Biochemist: How does a small protein grip a site that combines oily side chains, a strand with backbone groups open to hydrogen bonding, and scattered charges? The target is bacterial ribonuclease Z, and the binder is a 78-residue minibinder.

The target sequence: MEIQFLGTSAATPARNRNLTALALRPDQHKDWYLFDCGEATQHQIMKSQFSLAKLSKIFISHLHGDHWYGLPGLLNTRSLYGMSEPLQIYGPQGIEEALRTILRFSGANPSFPIDFIEITESGLVYENDSETISARALSHDLPCYAYIFEECERLGEIDAEALNGMACNPALYMVI

The starting binder: GEPEKISETQITIDDKTYDVTAYKGASSENYEPDDNVVVIIVEYDGKSFEVFVNDKDNDNVEDLIDLAVELVSLVLSQ

Co-folded model of the target and the binder:
């Protein structure tokens, strides 16, 4: 898998700023995932090897605004470029209402379906033949989730029926 | 900038020993250095787990390590 932190430009004043997003692309496919989406995340994506057209899933850790306030702008940009592929947004309960309210009042009508998966407890949130994504609740003043990504690949053609002979590569994202 | 190694230790939970290395700072040229980013590498049984922590409150690194190992132990139990 390919992983990159997305941060602000060097034009920032003389203090450090928090990371507001992480990009992850599984090896088994070209779609990539975004973990959090703070202000200016889309500008960092445009400087990267990650294409907005291939972004398929967004995972929000918690609803402090510095982790998701970049979403309305990113969604609008994706729509302005005529992108039509579905986008899934995972996050704490309330993310769907909050984001759809902003889009409604801003007159935005995204050119693509948005599926919201609101997380209410720790557990598996997505799986396919090669990967799993789980959420784990963290102690925080708002509902907050760590995300656990694991991708497995077959170690050649030794055993086609079993999980035996697979190599798995985990990555975990959390906010404290 | 380059990540700075800020800890290297072992954690034992339920007779399982995890080798842990923690890094602070940015790993990408398009990314400004940020002391609130911690990457914790947890190694167990020939497997390596990368835990990416957005630590904006500059928490105690030992507490971040304990949480990272707890999360890895949950993954291994599945």
């Amino acid at each position: 898998m390919e992983i990159q932190f997305l941060g602000t430009s060097a034009a920032t004043p003389a203090r450090n700023r928090n990371l507001t997003a992480l990009a992850l692309r599984p090896d088994q496919h070209k779609d990539w995932y975004l973990f959090d989406c703070g202000e200016a995340t889309q500008h960092q994506i445009m400087k990267s090897q990650f294409s907005l057209a291939k972004l398929s899933k967004i995972f929000i850790s918690h609803l402090h605004g510095d982790h998701w306030y970049g979403l309305p702008g990113l969604l609008n940009t994706r729509s302005l470029y005529g992108m039509s592929e579905p986008l899934q947004i995972y996050g704490p309960q309330g993310i769907e209402e909050a984001l759809r309210t902003i889009l409604r009042f801003s007159g935005a009508n995204p050119s693509f379906p948005i599926d919201f998966i609101e997380i209410t407890e720790s557990g598996l949130v997505y799986e396919n033949d090669s990967e799993t994504i789980s959420a784990r609740a963290l102690s925080h003043d708002l509902p907050c989730y760590a995300y656990i990504f694991e991708e497995c690949e077959r170690l050649g053609e030794i055993d086609a029926e079993a999980l035996n002979g697979m190599a798995c590569n985990p990555a975990l994202y959390m906010v404290i | 900038g380059e990540p700075e190694k800020i800890s290297e230790t072992q954690i034992t939970i339920d007779d399982k020993t995890y080798d842990v290395t923690a890094y602070k700072g940015a790993s990408s040229e398009n990314y400004e250095p940020d002391d609130n980013v911690v990457v914790i590498i947890v190694e167990y049984d020939g497997k390596s787990f990368e835990v990416f922590v957005n630590d904006k409150d500059n928490d105690n690194v030992e507490d971040l390590i304990d949480l990272a190992v707890e999360l890895v132990s949950l993954v291994l139990s599945q």

Structural biologist: Every structure and outcome here is computed, with nothing measured in a laboratory. The binder's fourth strand pairs with the target's end, through backbone hydrogen bonds from binder Glu50, Phe52 and Asn54 to target Leu172, Met174 and Ile176. Binder Phe52 also rests against target Ile3, Phe5 and Leu22, while the binder's helix covers a neighboring surface that includes target Arg136 and Ile148.

Biochemist: Each step makes swaps in the best design so far. What does E50Q+F52R do?

Structural biologist: It ranks far worse than the start. Both swaps sit in the pairing strand, and the binder can no longer be placed reliably. Putting a charge against the hydrophobic patch under binder Phe52 is a plausible cause, though the two swaps are not separated.

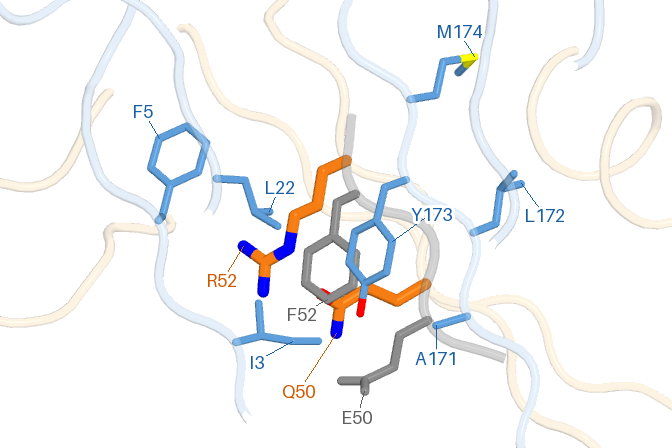
E50Q+F52R near target Ile3, Phe5, Leu22 and Leu172, with old side chains gray, new ones orange and target residues blue. The close-ups each come from a single predicted structure, whose polar contacts are dashed; only those that persist from model to model count as bonds in the text.

Biochemist: What about E32L+D34Y+F52D?

Structural biologist: This scores below the start. In the binder's loop, Glu32 has no lasting contact beforehand, and Asp34 only grazes target Asn18 and Leu19. The variant has no dependable pose. I suspect aspartate, which is costly to strip of water, suits the hydrophobic patch poorly.

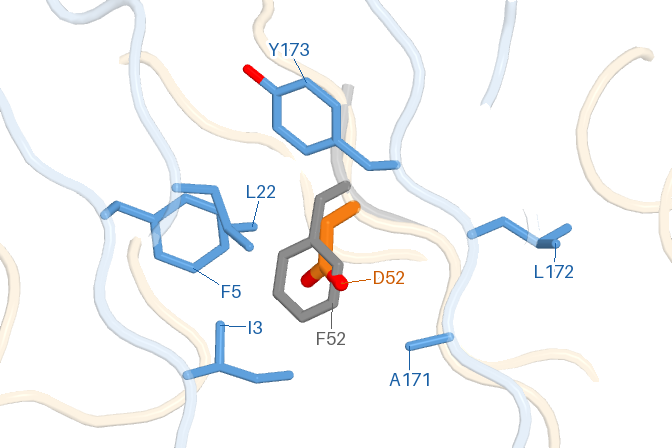
F52D beside target Ile3, Phe5 and Leu22.

Biochemist: And E32V alone?

Structural biologist: It ranks about the same, so the start stays. Neither glutamate nor valine at this loop position keeps in contact with the target.

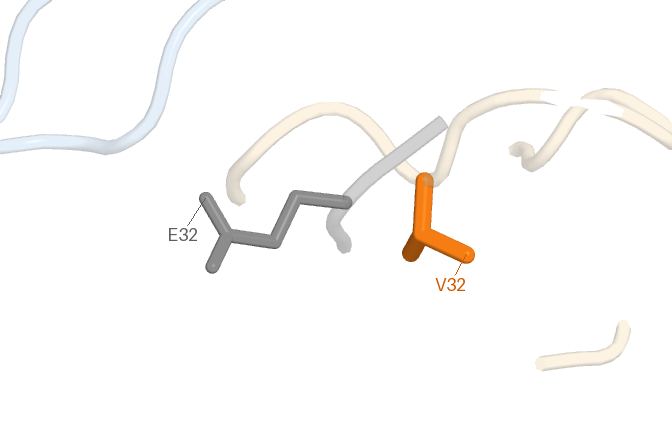
E32V, with the old binder laid onto the new pose and no target residue close enough to draw.

Biochemist: How does K47R+D59V fare?

Structural biologist: It is predicted to improve binding, and both swaps carry forward. On the binder's fourth strand, Lys47 has no steady partner, whereas Arg47 forms a salt bridge with target Glu150, perhaps helped by its broad guanidinium group. Binder loop position 59 lies against target Ile176 before and after, now with a nonpolar side chain. Either swap could contribute.

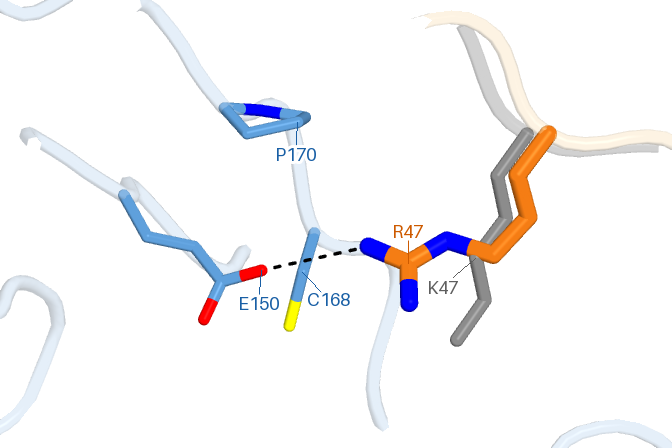
K47R with target Glu150, Cys168 and Pro170.

Biochemist: What happens with E32L+R47N+L64F?

Structural biologist: The calculation strongly disfavors it. In the best design so far, binder Glu32 now pairs with target Arg17, binder Arg47 with target Glu150, and the helix's Leu64 touches target Ile176. The swaps remove both charges and enlarge the leucine, and with no reliable pose I cannot divide the blame.

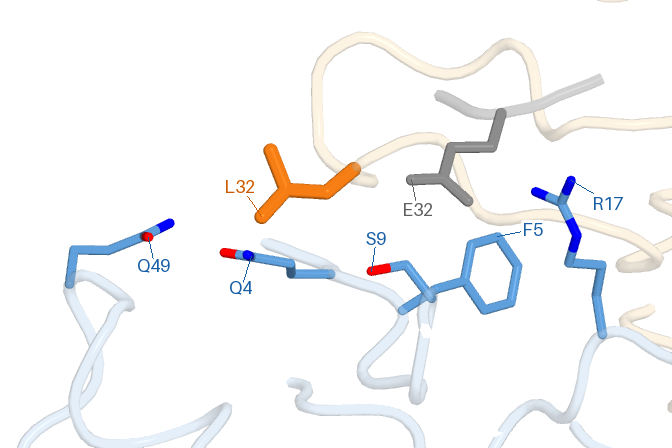
E32L laid onto the earlier design's pose, near target Phe5, Ser9 and Arg17.

Biochemist: And the step with A26R+V59T+L67I?

Structural biologist: It ranks better and becomes the best design so far. Binder loop position 26 still only brushes target Phe5, and binder Thr59 keeps the contact with target Ile176. In the binder's helix, Ile67 retains target Met174 but gives up target Leu138. These contacts do not explain the gain.

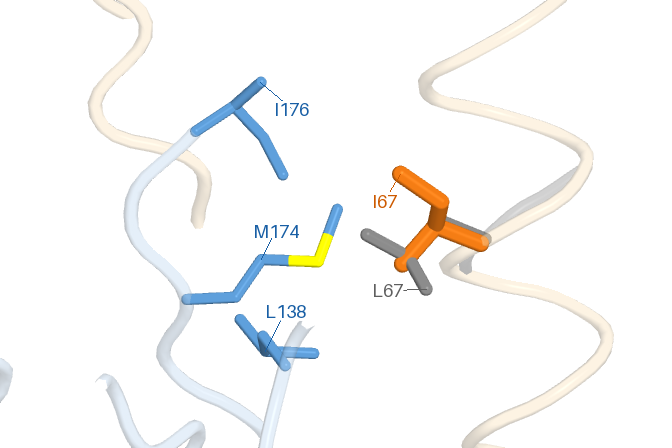
L67I beside target Leu138, Met174 and Ile176.

Biochemist: What comes of N36L+F52W?

Structural biologist: It is predicted to weaken binding greatly. The binder's loop residue Asn36 hydrogen-bonds to target Asn18 and the backbone of target Arg17, which a leucine side chain cannot do. Binder Trp52 keeps the patch and strand contacts, but binder Val39 leaves target Phe5. Lost hydrogen bonds, the bulkier ring or both may be responsible.

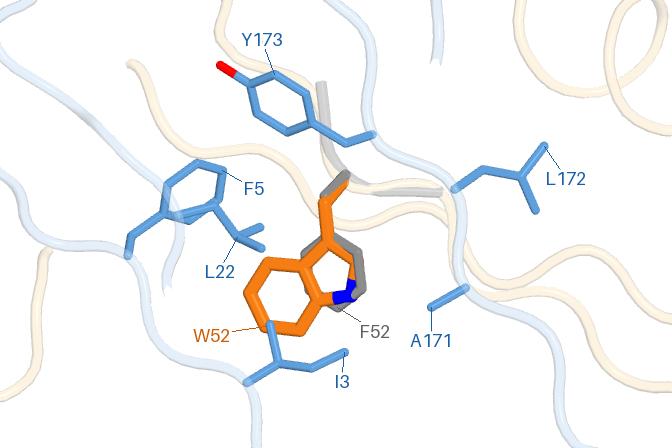
F52W with target Ile3, Phe5 and Leu22.

Biochemist: What does L74D do?

Structural biologist: It scores above the best design so far and is kept. The helix's leucine lies against target Arg136, while aspartate makes only glancing contact, though its negative charge may suit that neighbor. Elsewhere, binder Tyr31 and Asp34 replace Val39 against target Phe5, and binder Glu50 gains a backbone hydrogen bond with target Pro170, so the benefit may be indirect.

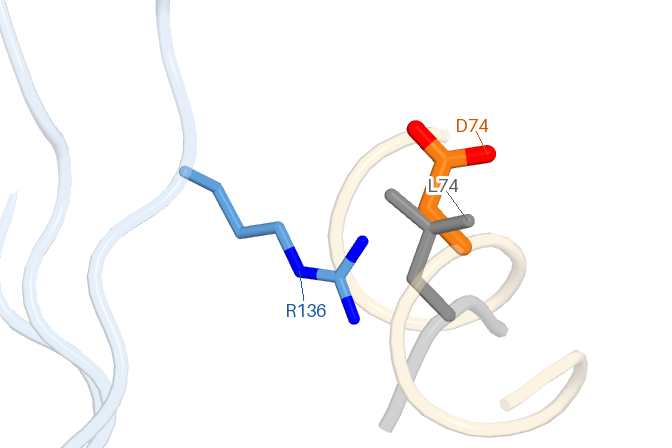
L74D next to target Arg136.

Biochemist: How about L64H+Q78N?

Structural biologist: That ranks far worse. Binder His64 still meets target Ile176, and the binder's terminal residue skims target Arg136 either way. Binder Val39 replaces Asp34 against target Phe5, and the bond to target Pro170 goes. The more polar histidine may be a poor partner for isoleucine, but that swap is not isolated.

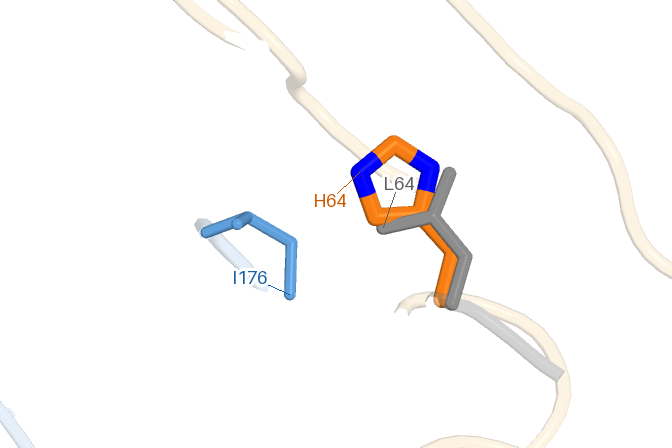
L64H next to target Ile176.

Biochemist: And P33L+N54E?

Structural biologist: The pair is predicted to impair binding. The loop's new Leu33 sits more fully on target Phe5. On the binder's strand, Glu54 keeps its backbone bonds but trades contacts with target Leu19, Tyr173 and Val175 for hydrogen bonds to target Thr20 and His67. It also comes close to target Asp36, and repulsion between the acids may outweigh those additions.

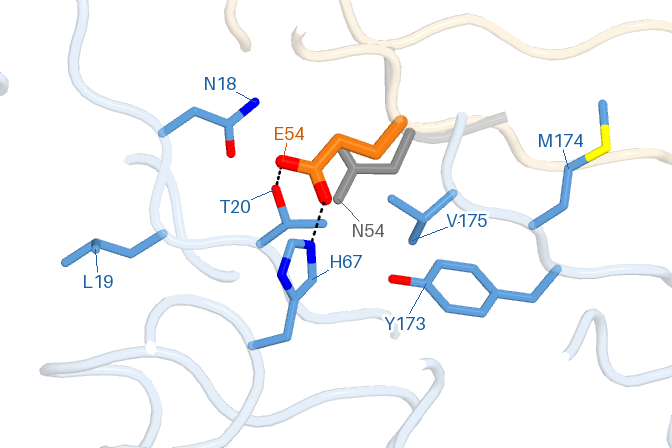
N54E among target Leu19, Thr20, His67, Tyr173 and Val175.

Biochemist: What does F52R do by itself?

Structural biologist: It scores far below the best design so far, with no trustworthy placement of the binder. Here the swap is isolated, which supports the inference that target Ile3, Phe5 and Leu22 prefer a nonpolar ring to a charged group.

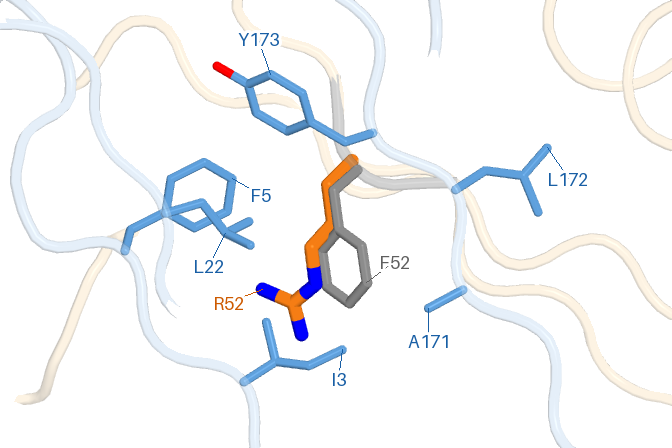
F52R near target Ile3, Phe5 and Leu22.

Biochemist: And as F52R+N54Y?

Structural biologist: It also ranks far worse. In a shifted pose, binder Arg52 lies on the patch and binder Tyr54 reaches target Thr20 and His67, both keeping their backbone bonds. Binder Tyr31 and Asp34 lose target Phe5. Strand pairing apparently cannot make up for these side chains.

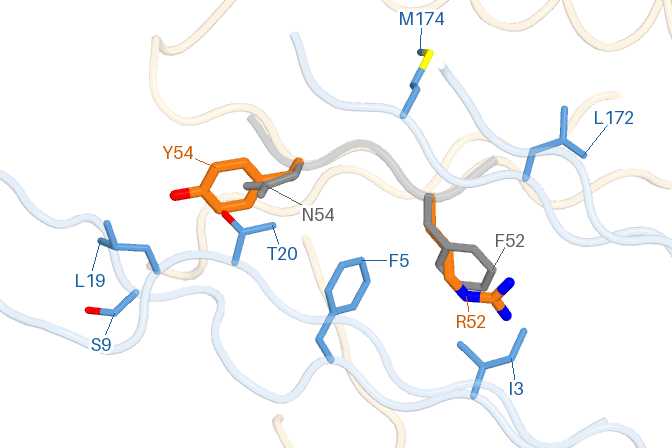
F52R+N54Y with target Ile3, Phe5, Leu19 and Thr20.

Biochemist: Where does E32D+I67M land?

Structural biologist: About level, and it is not carried forward. Binder position 32 loses its faint touch on target Phe5, and binder Met67 only grazes target Met174 and Ile176. The pose moves and some loop contacts disappear, so lost contacts need not mean a lower rank.

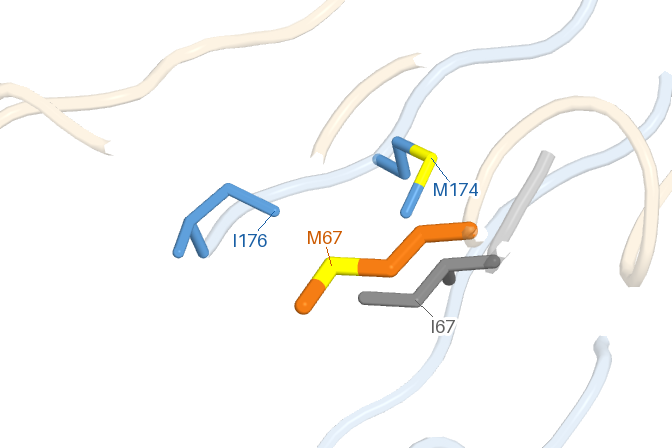
I67M beside target Met174 and Ile176.

Biochemist: What about F52L+L64R?

Structural biologist: This step is heavily disfavored by the calculation. Binder Leu52 still reaches the patch, but the pose shifts and its backbone bonds to target Leu172 and Met174 are gone. Binder Arg64 loses hold of target Ile176. Either the missing ring or the new charge on the helix could unsettle the fit.

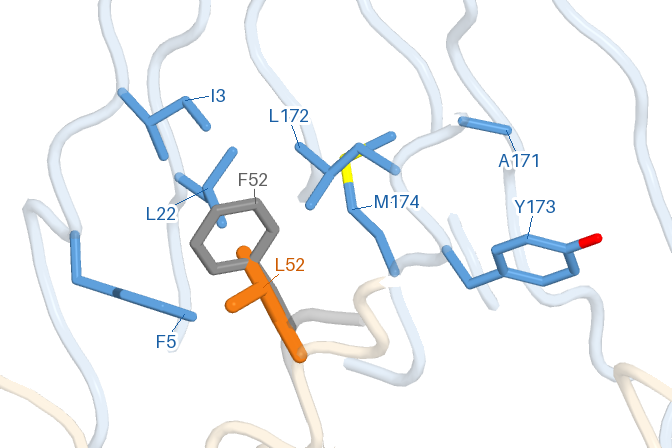
F52L with target Ile3, Phe5, Leu22, Leu172 and Met174.

Biochemist: How does V51W+V75E do?

Structural biologist: It is predicted to impair binding severely. The strand's Trp51 spreads beyond target Leu172 and Met174 to Ala146, Ile148 and Tyr173, while binder Leu71 loses target Ala146, which suggests crowding. On the binder's helix, Glu75 scarcely reaches target Ile148, where valine sits in nonpolar contact.

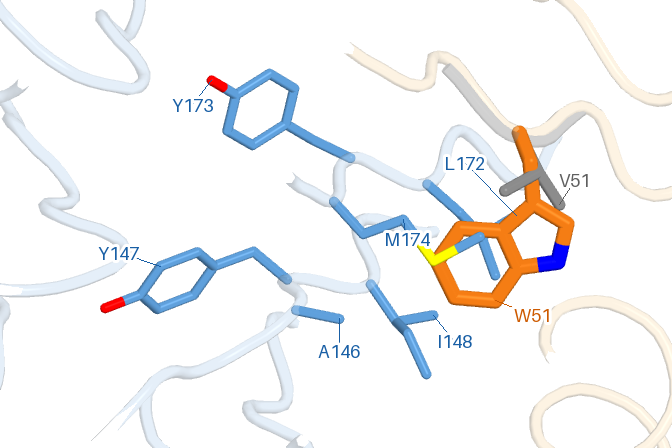
V51W among target Ala146, Ile148, Leu172 and Met174.

Biochemist: And F49V?

Structural biologist: The ranking is essentially unchanged, and binder Phe49 stays. Valine at this strand position keeps target Pro170 and exchanges target Leu172 for Ala171, so a smaller nonpolar group seems sufficient.

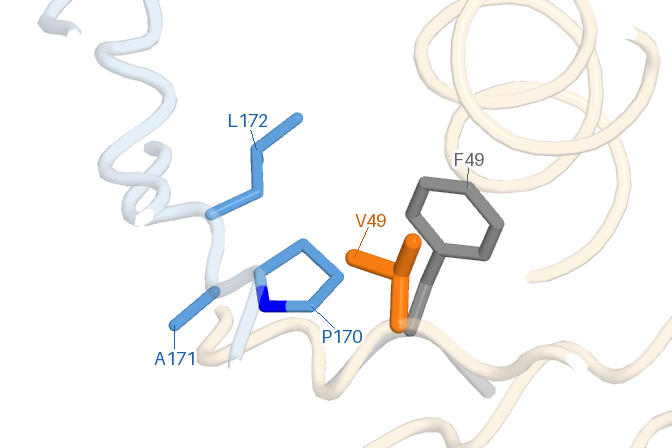
F49V beside target Pro170, Ala171 and Leu172.

Biochemist: What is the effect of Y31V+I67A?

Structural biologist: It is predicted to strengthen binding, and both swaps are kept. The loop's Val31 holds target Phe5 but drops target Ile3. Binder Ala67 only brushes target Met174, which binder Leu71 now contacts. Smaller side chains may let the binder settle more comfortably, though neither swap can take the credit alone.

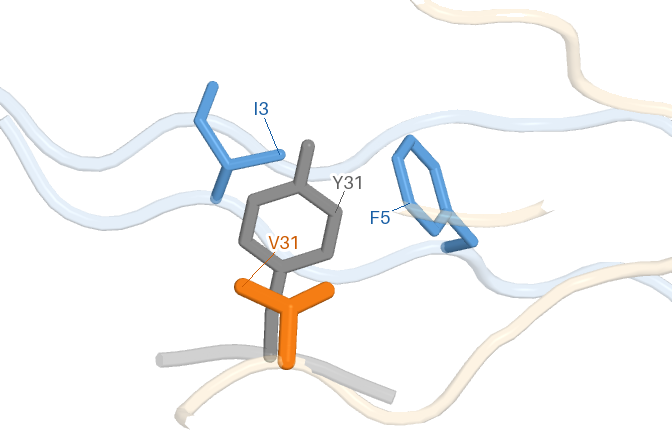
Y31V with target Ile3 and Phe5.

Biochemist: And E32V+F49Y?

Structural biologist: It ranks worse. Binder Tyr49 keeps target Pro170 and Leu172, but the pose shifts, binder position 32 loses its slight contact with target Phe5, and binder Val31 and Asp34 leave that ring too. E32V is neutral in the starting design, which hints at the added hydroxyl, but the loop has changed since then.

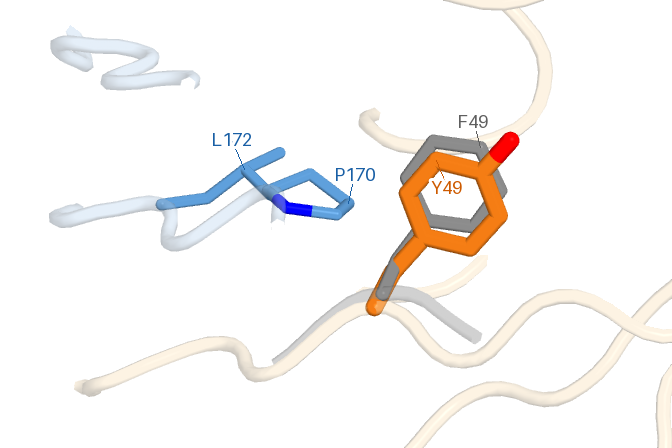
F49Y beside target Pro170 and Leu172.

Biochemist: Which design comes out best overall?

Structural biologist: The one from the Y31V+I67A step, which ranks far better than the start and has a confidently predicted interface. Relative to the start, it carries A26R+Y31V+K47R+D59T+L67A+L74D.

Its sequence: GEPEKISETQITIDDKTYDVTAYKGRSSENVEPDDNVVVIIVEYDGRSFEVFVNDKDNTNVEDLIDAAVELVSDVLSQ

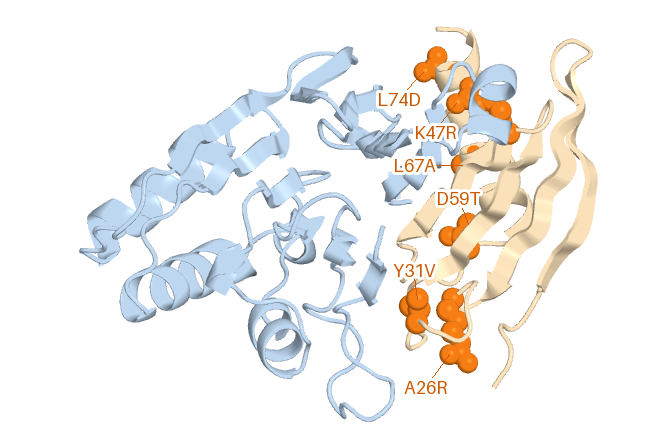
The whole final complex, with the target pale blue, the binder pale orange and side chains that differ from the start as orange spheres.

Biochemist: So what does this target want from a binder?

Structural biologist: The predictions favor a strand whose positions 50, 52 and 54 pair with the backbone of target Leu172, Met174 and Ile176, with phenylalanine at 52 on target Ile3, Phe5 and Leu22. Around it, they favor a nonpolar residue at binder position 49, compact Val51 and neutral Asn54. Binder Leu64, Leu71 and Val75 supply the helix's hydrophobic face, and small side chains serve at 31 and 67. Charges are matched in the final model, where binder Arg47, Lys56 and Asp74 form salt bridges with target Glu150, Asp66 and Arg136, respectively.

The clearest thing to avoid is a charge at binder position 52, and every variant replacing that phenylalanine ranks lower. With less certainty, since the swaps come in combinations, the predictions also argue against an acid at 54 or 75, a bulky ring at 51, and replacing binder Asn36 or Leu64.